Side-chain replacements in a minibinder designed against FlgD

Target, the basal-body rod modification protein FlgD from Stappiaceae: MSITSITQTPQAQAQAGATPIKGSKLTTSDFLQLMVLQLKNQNPTSPSDPNQVMKQMMDLAGYEAQVDTGKKLDAITSSLSALLSGNGLGYIGRTVEAAGDTTALQSGQAKWSYATNGKAQSVKLQVLDEKGAVVFETAGKTDPGKQSFSWDGKDKDGKQLPDGGKYTLKVTALDGNDKAVPTGTTIFGKVTGIDATGDKSVLQIGGISVLMQNVLAVLESK

Starting binder, 65 residues: SDHMESAVKLAYNLSRIAHAEGDKKAIKAMKELIEIFMPYIPELSNASRMRVASMEDMVADLENQ

Predicted starting complex, target first:
Amino acid sequence: MSITSITQTPQAQAQAGATPIKGSKLTTSDFLQLMVLQLKNQNPTSPSDPNQVMKQMMDLAGYEAQVDTGKKLDAITSSLSALLSGNGLGYIGRTVEAAGDTTALQSGQAKWSYATNGKAQSVKLQVLDEKGAVVFETAGKTDPGKQSFSWDGKDKDGKQLPDGGKYTLKVTALDGNDKAVPTGTTIFGKVTGIDATGDKSVLQIGGISVLMQNVLAVLESK
Amino acid sequence: SDHMESAVKLAYNLSRIAHAEGDKKAIKAMKELIEIFMPYIPELSNASRMRVASMEDMVADLENQ
């Protein structure tokens, strides 16, 4: 990391929070700090687009001439946008994590993550088939953050269900007053195809369609 | 709102980079962003909720290094 030696005009000081000089490198933590500053200072009823805020701060810092970190950040953001917006050929054969509750049983496994967005006293995990019938049920973790859940495709009688089936994870989280706590889920699965013919690009995970905008991460090759 | 959804996505992507770099200097800003997003959780999409939860995990991982 190039440690920024700060030399600047006084007029740039109020907009950056950290006061970069011409030719200084902005780190990822600097961009996160700039984002904090912008969100704290905005009127909640008229917030600015964070992408526009980031561009304005890059321009103000004189970033274009001298900052390898900014080019790296732009390249990573552009690569994620390209992968997410329509050029999905690089996805095929890779495992992705995407927001959603329904995935395909692939190679004898269906994998999700879940989180409770509040304090939960109990969590119940139910795997539902396409008819909405519960084929497997277990207790989930109440710990904060994302928790993983992997199902081996065996129903409650121990019978192995065939690959290609579509299964939904239902997360029920209750607080200490038996009130529902908000939850979220992601799915994990190997991309088997892409459909770019519509307005939005769609990845196929077996028979499951996932909008590229809902992809959180590309995890592994093959 | 659409603006808050975009903010969560950007904060998440930046947090992934900071986490991959082991950048402990990012922890404070990541925590502040999570706090800013928290009141909006009931209105946020599933994708944004999971992105915020992932940011919480990344903070915990960075703190334990």

The site had two parts. Binder helices 1 and 2 met a largely hydrophobic helical surface containing target L32, M35, V36 and L39. Binder helix 3 lay against strands and loops around target A115, K146 and T183 to T186, while helices 1 and 3 also reached the segment from target Q213 to L216. All structures and effects described here came from prediction rather than measurement, and real binding may differ.

Each round altered the incumbent, meaning the best design up to that point. Residues belong to the binder unless identified as the target's.

In round 1, E56Q was predicted to be beneficial. This helix 3 position only grazed target G145, both before and after, and elsewhere I36 lost its contact with target K40. The replacement removed a negative charge with little change in size, but the contacts did not explain the gain. E56Q was carried forward.

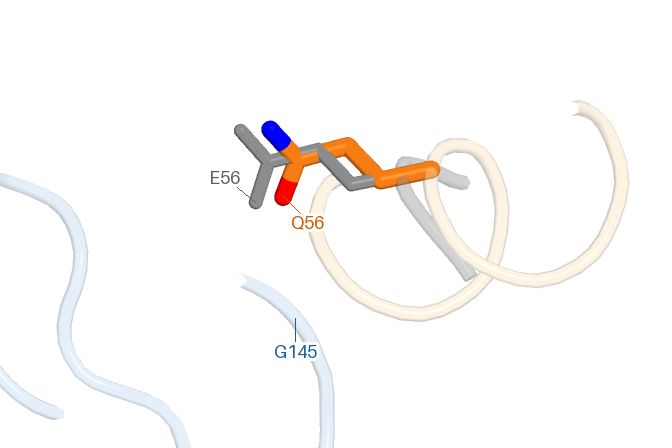
E56Q beside target G145, with the old side chain in gray, the new one in orange and the target in blue. Throughout, dashed lines are the polar contacts of just the one model drawn; the description keeps to bonds found in a majority of the models.

Round 2 tested Y12E/A20K, and predicted affinity decreased. In helix 1, Y12 had rested against target L216 and hydrogen-bonded to its backbone, whereas glutamate held no lasting contact. Position 20 did not engage the target in either form. Elsewhere, the backbone of R49 gained a hydrogen bond to target N117, and S54 lost one to target K146. Loss of the tyrosine was the likelier cause, although the pair did not isolate it. Neither replacement was kept.

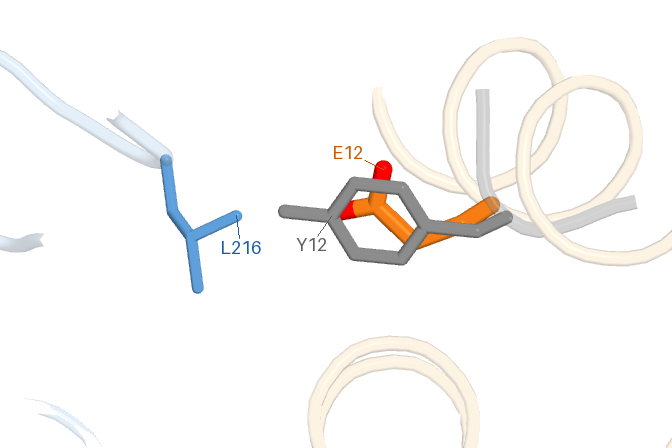
Y12E shown with target L216.

With N46V in round 3, computed binding went down. N46, in helix 3, had formed a hydrogen bond to the backbone of target T185. Valine, whose side chain cannot make such a bond, only brushed target A99, G184 and T185. A new contact between H3 and target P50 apparently did not compensate, and asparagine was retained.

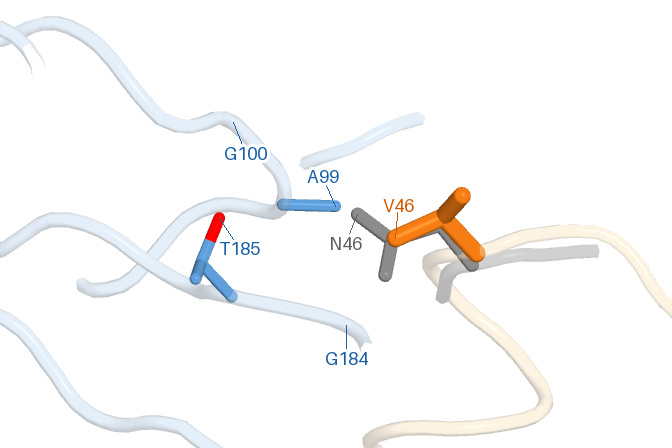
N46V among target A99, G100, G184 and T185.

In round 4, S6D/D23I was predicted to be strongly deleterious and was discarded. S6 in helix 1 had made no stable target contact, and the loop residue D23 had only skimmed target S29. The variant could not be placed reliably on the target, which these sparse contacts did not explain. Aspartate within a helix or isoleucine in a turn might have disturbed the binder's own fold.

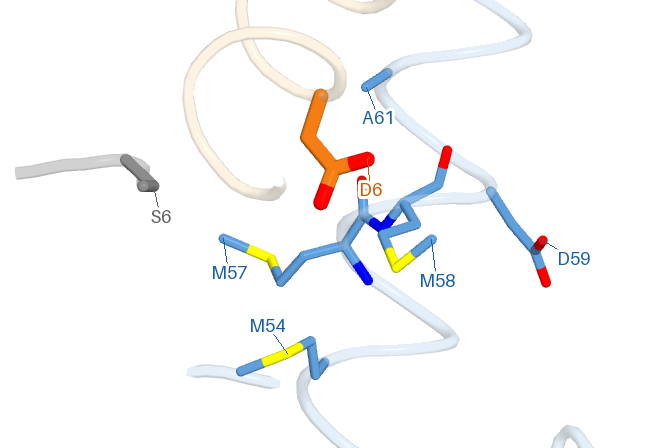
S6D near target M54, M57, M58, D59 and A61, with the variant superimposed on the earlier design's pose.

Round 5 introduced K25L/R49Q, which came out far behind in the prediction. The backbone of K25 in helix 2 had hydrogen-bonded to target S29, and R49 in helix 3 to the backbone of target T183. No dependable binding arrangement emerged, so the new contacts were unknown and the loss could not be assigned to either replacement. The incumbent stood.

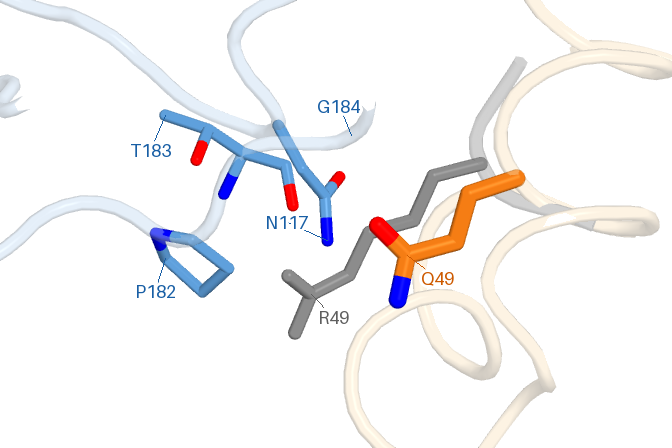
R49Q with target N117, P182, T183 and G184.

F37M/R51N, in round 6, was computed to be highly unfavorable. F37 in helix 2 had lain against target L39, while R51 in helix 3 had contacted target L216 and hydrogen-bonded to the backbone of target Q213. The variant's position on the target was uncertain. Removing an aromatic ring and shortening a long side chain may have weakened both parts of the interface at once, and the pair was dropped.

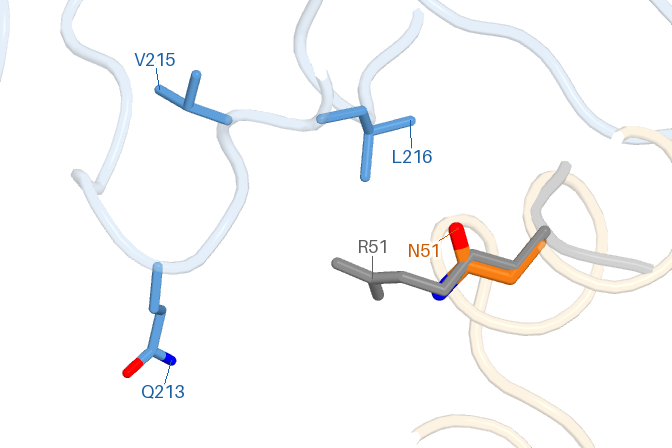
R51N beside target Q213, V215 and L216.

In round 7, N46G made predicted affinity fall sharply, and it was not retained. Glycine removed the side chain that had bonded to the backbone of target T185, and no reliable complex was obtained. Valine had also lacked this bond but had cost less, so the added flexibility of glycine may have further destabilized helix 3.

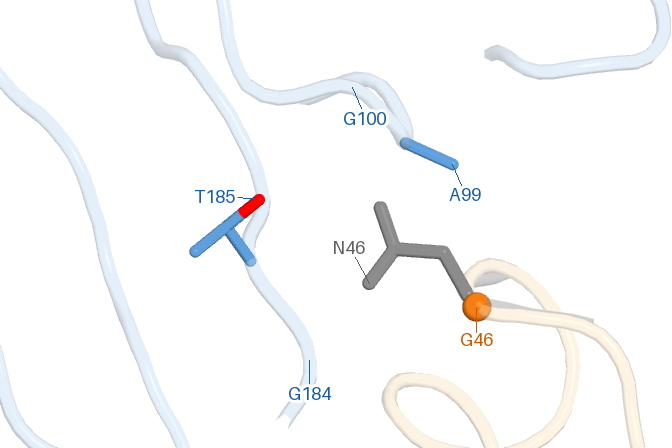
N46G with target A99, G100, G184 and T185.

Round 8 combined H3A/A47V and came out behind in the prediction. H3 in helix 1 had no persistent contact in the incumbent, and alanine there only grazed target N51. In helix 3, valine turned the marginal contact of A47 with target A99 and N214 into closer packing. The added contact did not explain the decline, and both replacements were set aside.

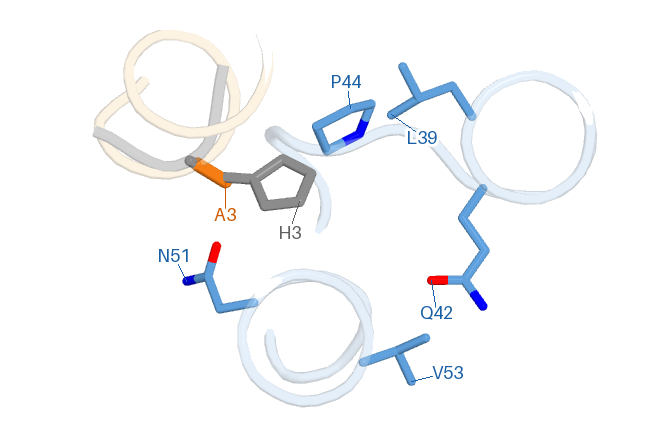
H3A shown with target L39, Q42, P44, N51 and V53.

In round 9, Y12I was predicted to be strongly deleterious. Isoleucine preserved neither the packing against target L216 nor the hydrogen bond to its backbone. As in round 2, R49 gained a backbone bond to target N117 and S54 lost its bond to target K146; H3 also met target P50. This single replacement suggested that hydrophobicity could not substitute for the reach and hydroxyl group of tyrosine, which stayed.

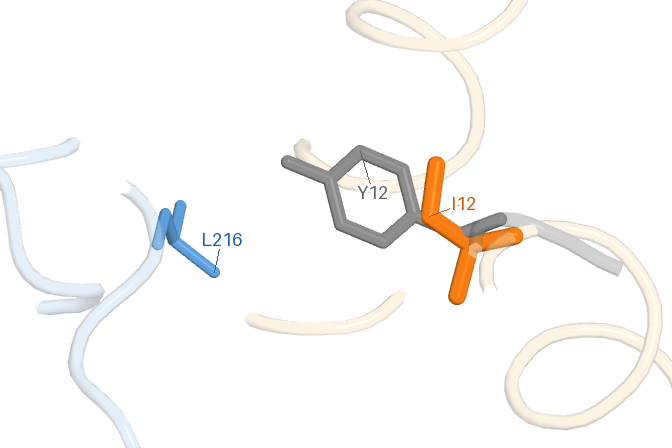
Y12I next to target L216.

With K25Q/A26Y in round 10, computed binding went down. In helix 2, position 25 lost its backbone hydrogen bond to target S29 and kept only a glancing contact. Tyrosine at 26 reached target T28 and L32 as well as S29, but L33 lost contact with target L32. The large ring may have crowded a closely fitted helix pairing, though its effect was not isolated. The incumbent was unchanged.

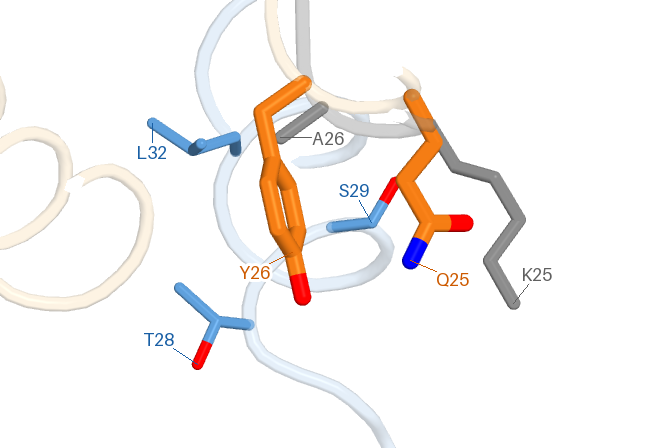
K25Q/A26Y facing target T28, S29 and L32.

Round 11 tested E21R/D57N, and predicted affinity increased. E21 in helix 1 had only brushed target T28, whereas arginine formed a salt bridge with target D68. In helix 3, asparagine kept the packing and backbone hydrogen bond that D57 had made with target K146 and added contact with target G145. A53 also gained contact with target K146. The new charge pair, the closer fit at this loop or the reduced negative charge could each have helped. Both replacements joined E56Q in the incumbent.

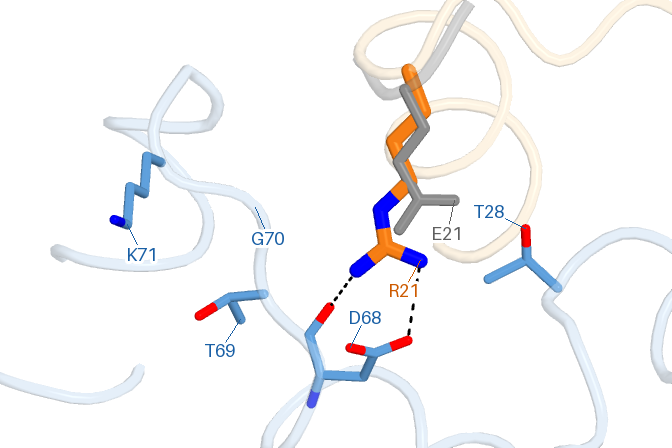
E21R with target T28, D68, T69, G70 and K71.

In round 12, R16M/A53E was computed to be highly unfavorable. R16 in helix 1 had contacted target I76 and A217 and hydrogen-bonded to the backbone of target L216; methionine retained only a faint contact with that leucine. In helix 3, A53 had sat against target G145 and K146, while glutamate met target A115 and bonded to the backbone of target G145. Either losing the arginine or introducing a larger, charged residue beside the loop might have been responsible. Neither was kept.

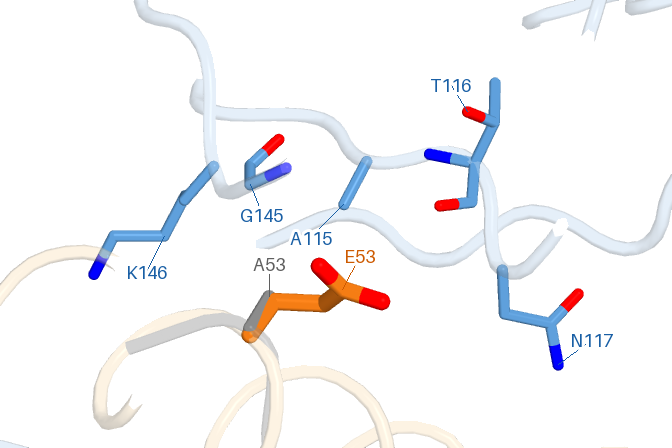
A53E among target A115, T116, N117, G145 and K146.

S15L/I17Q, in round 13, came out behind in the prediction and was discarded. In helix 1, leucine lost the light contact of S15 with target L32, and glutamine only skimmed target T28 and A65, against which I17 had packed. M30 gained contact with target L32, while A26 lost contact with target S29. Weaker hydrophobic packing at position 17 was a plausible cause, but it was not tested alone.

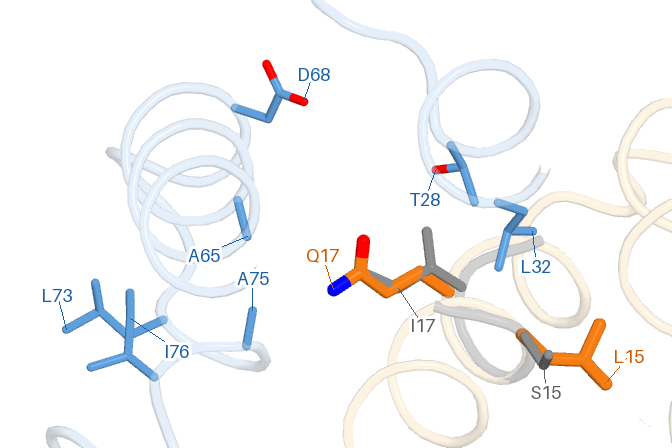
S15L/I17Q with target T28, L32, A65, L73 and I76 among the surrounding residues.

In round 14, Y12V decreased predicted affinity. Valine made no lasting target contact, and the loss spread to neighbors: R16 no longer packed against target A217, nor R51 against target L216. New interactions of I36 with target V36 and of Q56 with the backbone of target G145 did not make up the difference. Tyrosine was retained, a shorter side chain having again failed to engage target L216.

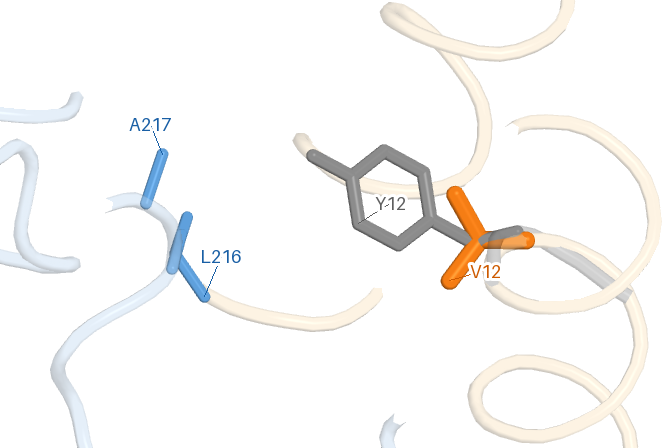
Y12V beside target L216 and A217.

Round 15 introduced L33W/M50S, and computed binding went down steeply. L33 in helix 2 had nestled among target L32, M35 and V36. M50 in helix 3 had covered a broad patch comprising target S113 to A115, K146 and G184 to T186. The variant had no trustworthy placement and was dropped. Tryptophan may have been too large for the first site, serine too small and polar for the second, or both.

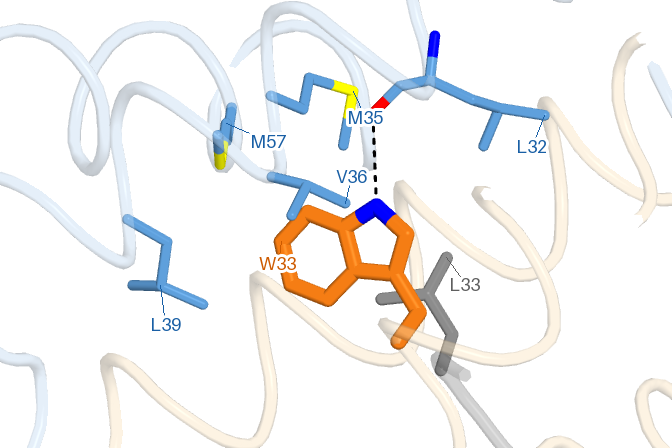
L33W with target L32, M35, V36, L39 and M57.

In round 16, L14Q/R49F was computed to be favorable. Glutamine in helix 1 kept the contacts of L14 with target F31 and L32 but not T28. Phenylalanine gave up the contact of R49 with target N117 and its bond to the backbone of target T183, and instead lay across target A115, T116, P182, T183 and G184. L10 gained contact with target F31, while I41 lost target N117 and N57 lost target G145. Broad aromatic packing may have outweighed the lost hydrogen bond, although the replacements were not separated. Both were carried forward.

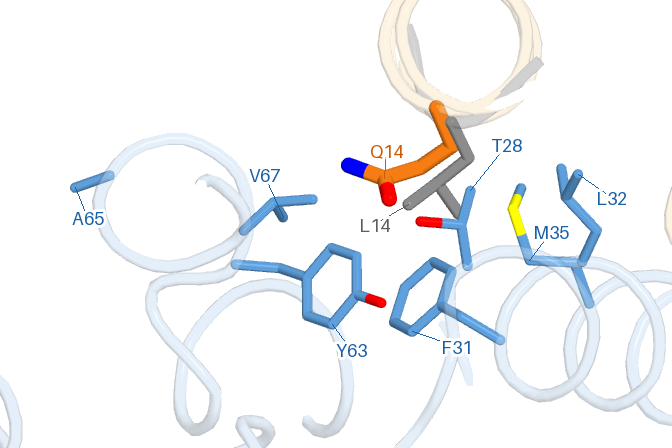
L14Q shown with target T28, F31, L32, M35, Y63, A65 and V67.

H3Y/L10A, in round 17, was predicted to be neutral. In helix 1, tyrosine contacted target L39 and P50, where histidine had met target N51. Alanine kept the contact of L10 with target M35 but lost target F31 and M58, and A18 gained contact with target T28. Gains and losses may have cancelled, or both may have been small. The incumbent remained.

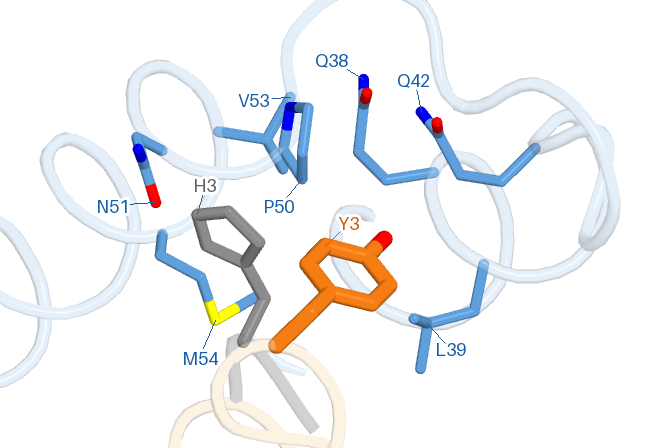
H3Y near target Q38, L39, Q42, P50, N51, V53 and M54.

The best design overall was that of round 16, carrying L14Q/E21R/R49F/E56Q/D57N. It came out far ahead of the starting binder in the prediction, and its interface was modelled with confidence.

Final binder: SDHMESAVKLAYNQSRIAHARGDKKAIKAMKELIEIFMPYIPELSNASFMRVASMQNMVADLENQ

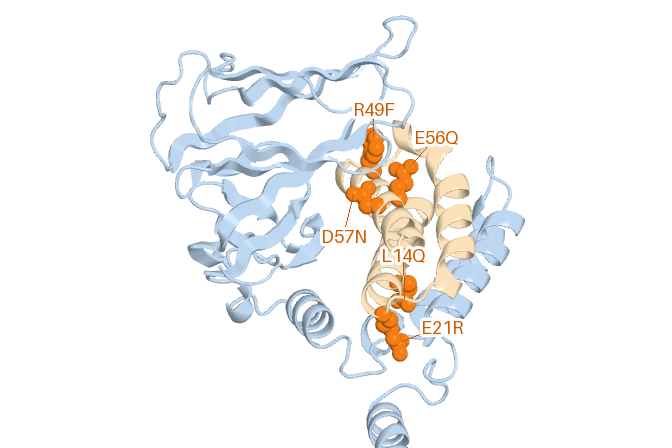
The whole final complex, with the target in pale blue, the binder in pale orange and the side chains that differ from the start as orange spheres.

Taken together, the predictions favored a binder that combined hydrophobic packing with hydrogen bonds to exposed target backbone. Single replacements gave the clearest evidence: tyrosine at position 12 to reach target L216, asparagine at 46 to bond with target T185, and glutamine rather than glutamate at 56 beside target G145. Paired replacements suggested, less directly, a need for L33 and F37 on the helical surface from target L32 to L39, a small residue at 26, a hydrophobic one at 17, arginines at 16 and 51 near target L216, and methionine at 50 on the target's strands.

The predictions also favored an aromatic F49 together with Q14, and R21 together with a neutral N57. In the final complex R21 lay against target L73, so its earlier salt bridge was not a constant feature. Changes to avoid were shorter side chains at 12, valine or glycine at 46 and, more tentatively, bulky rings at 26 or 33. New contacts alone did not ensure better predicted binding, particularly when an established anchor was lost.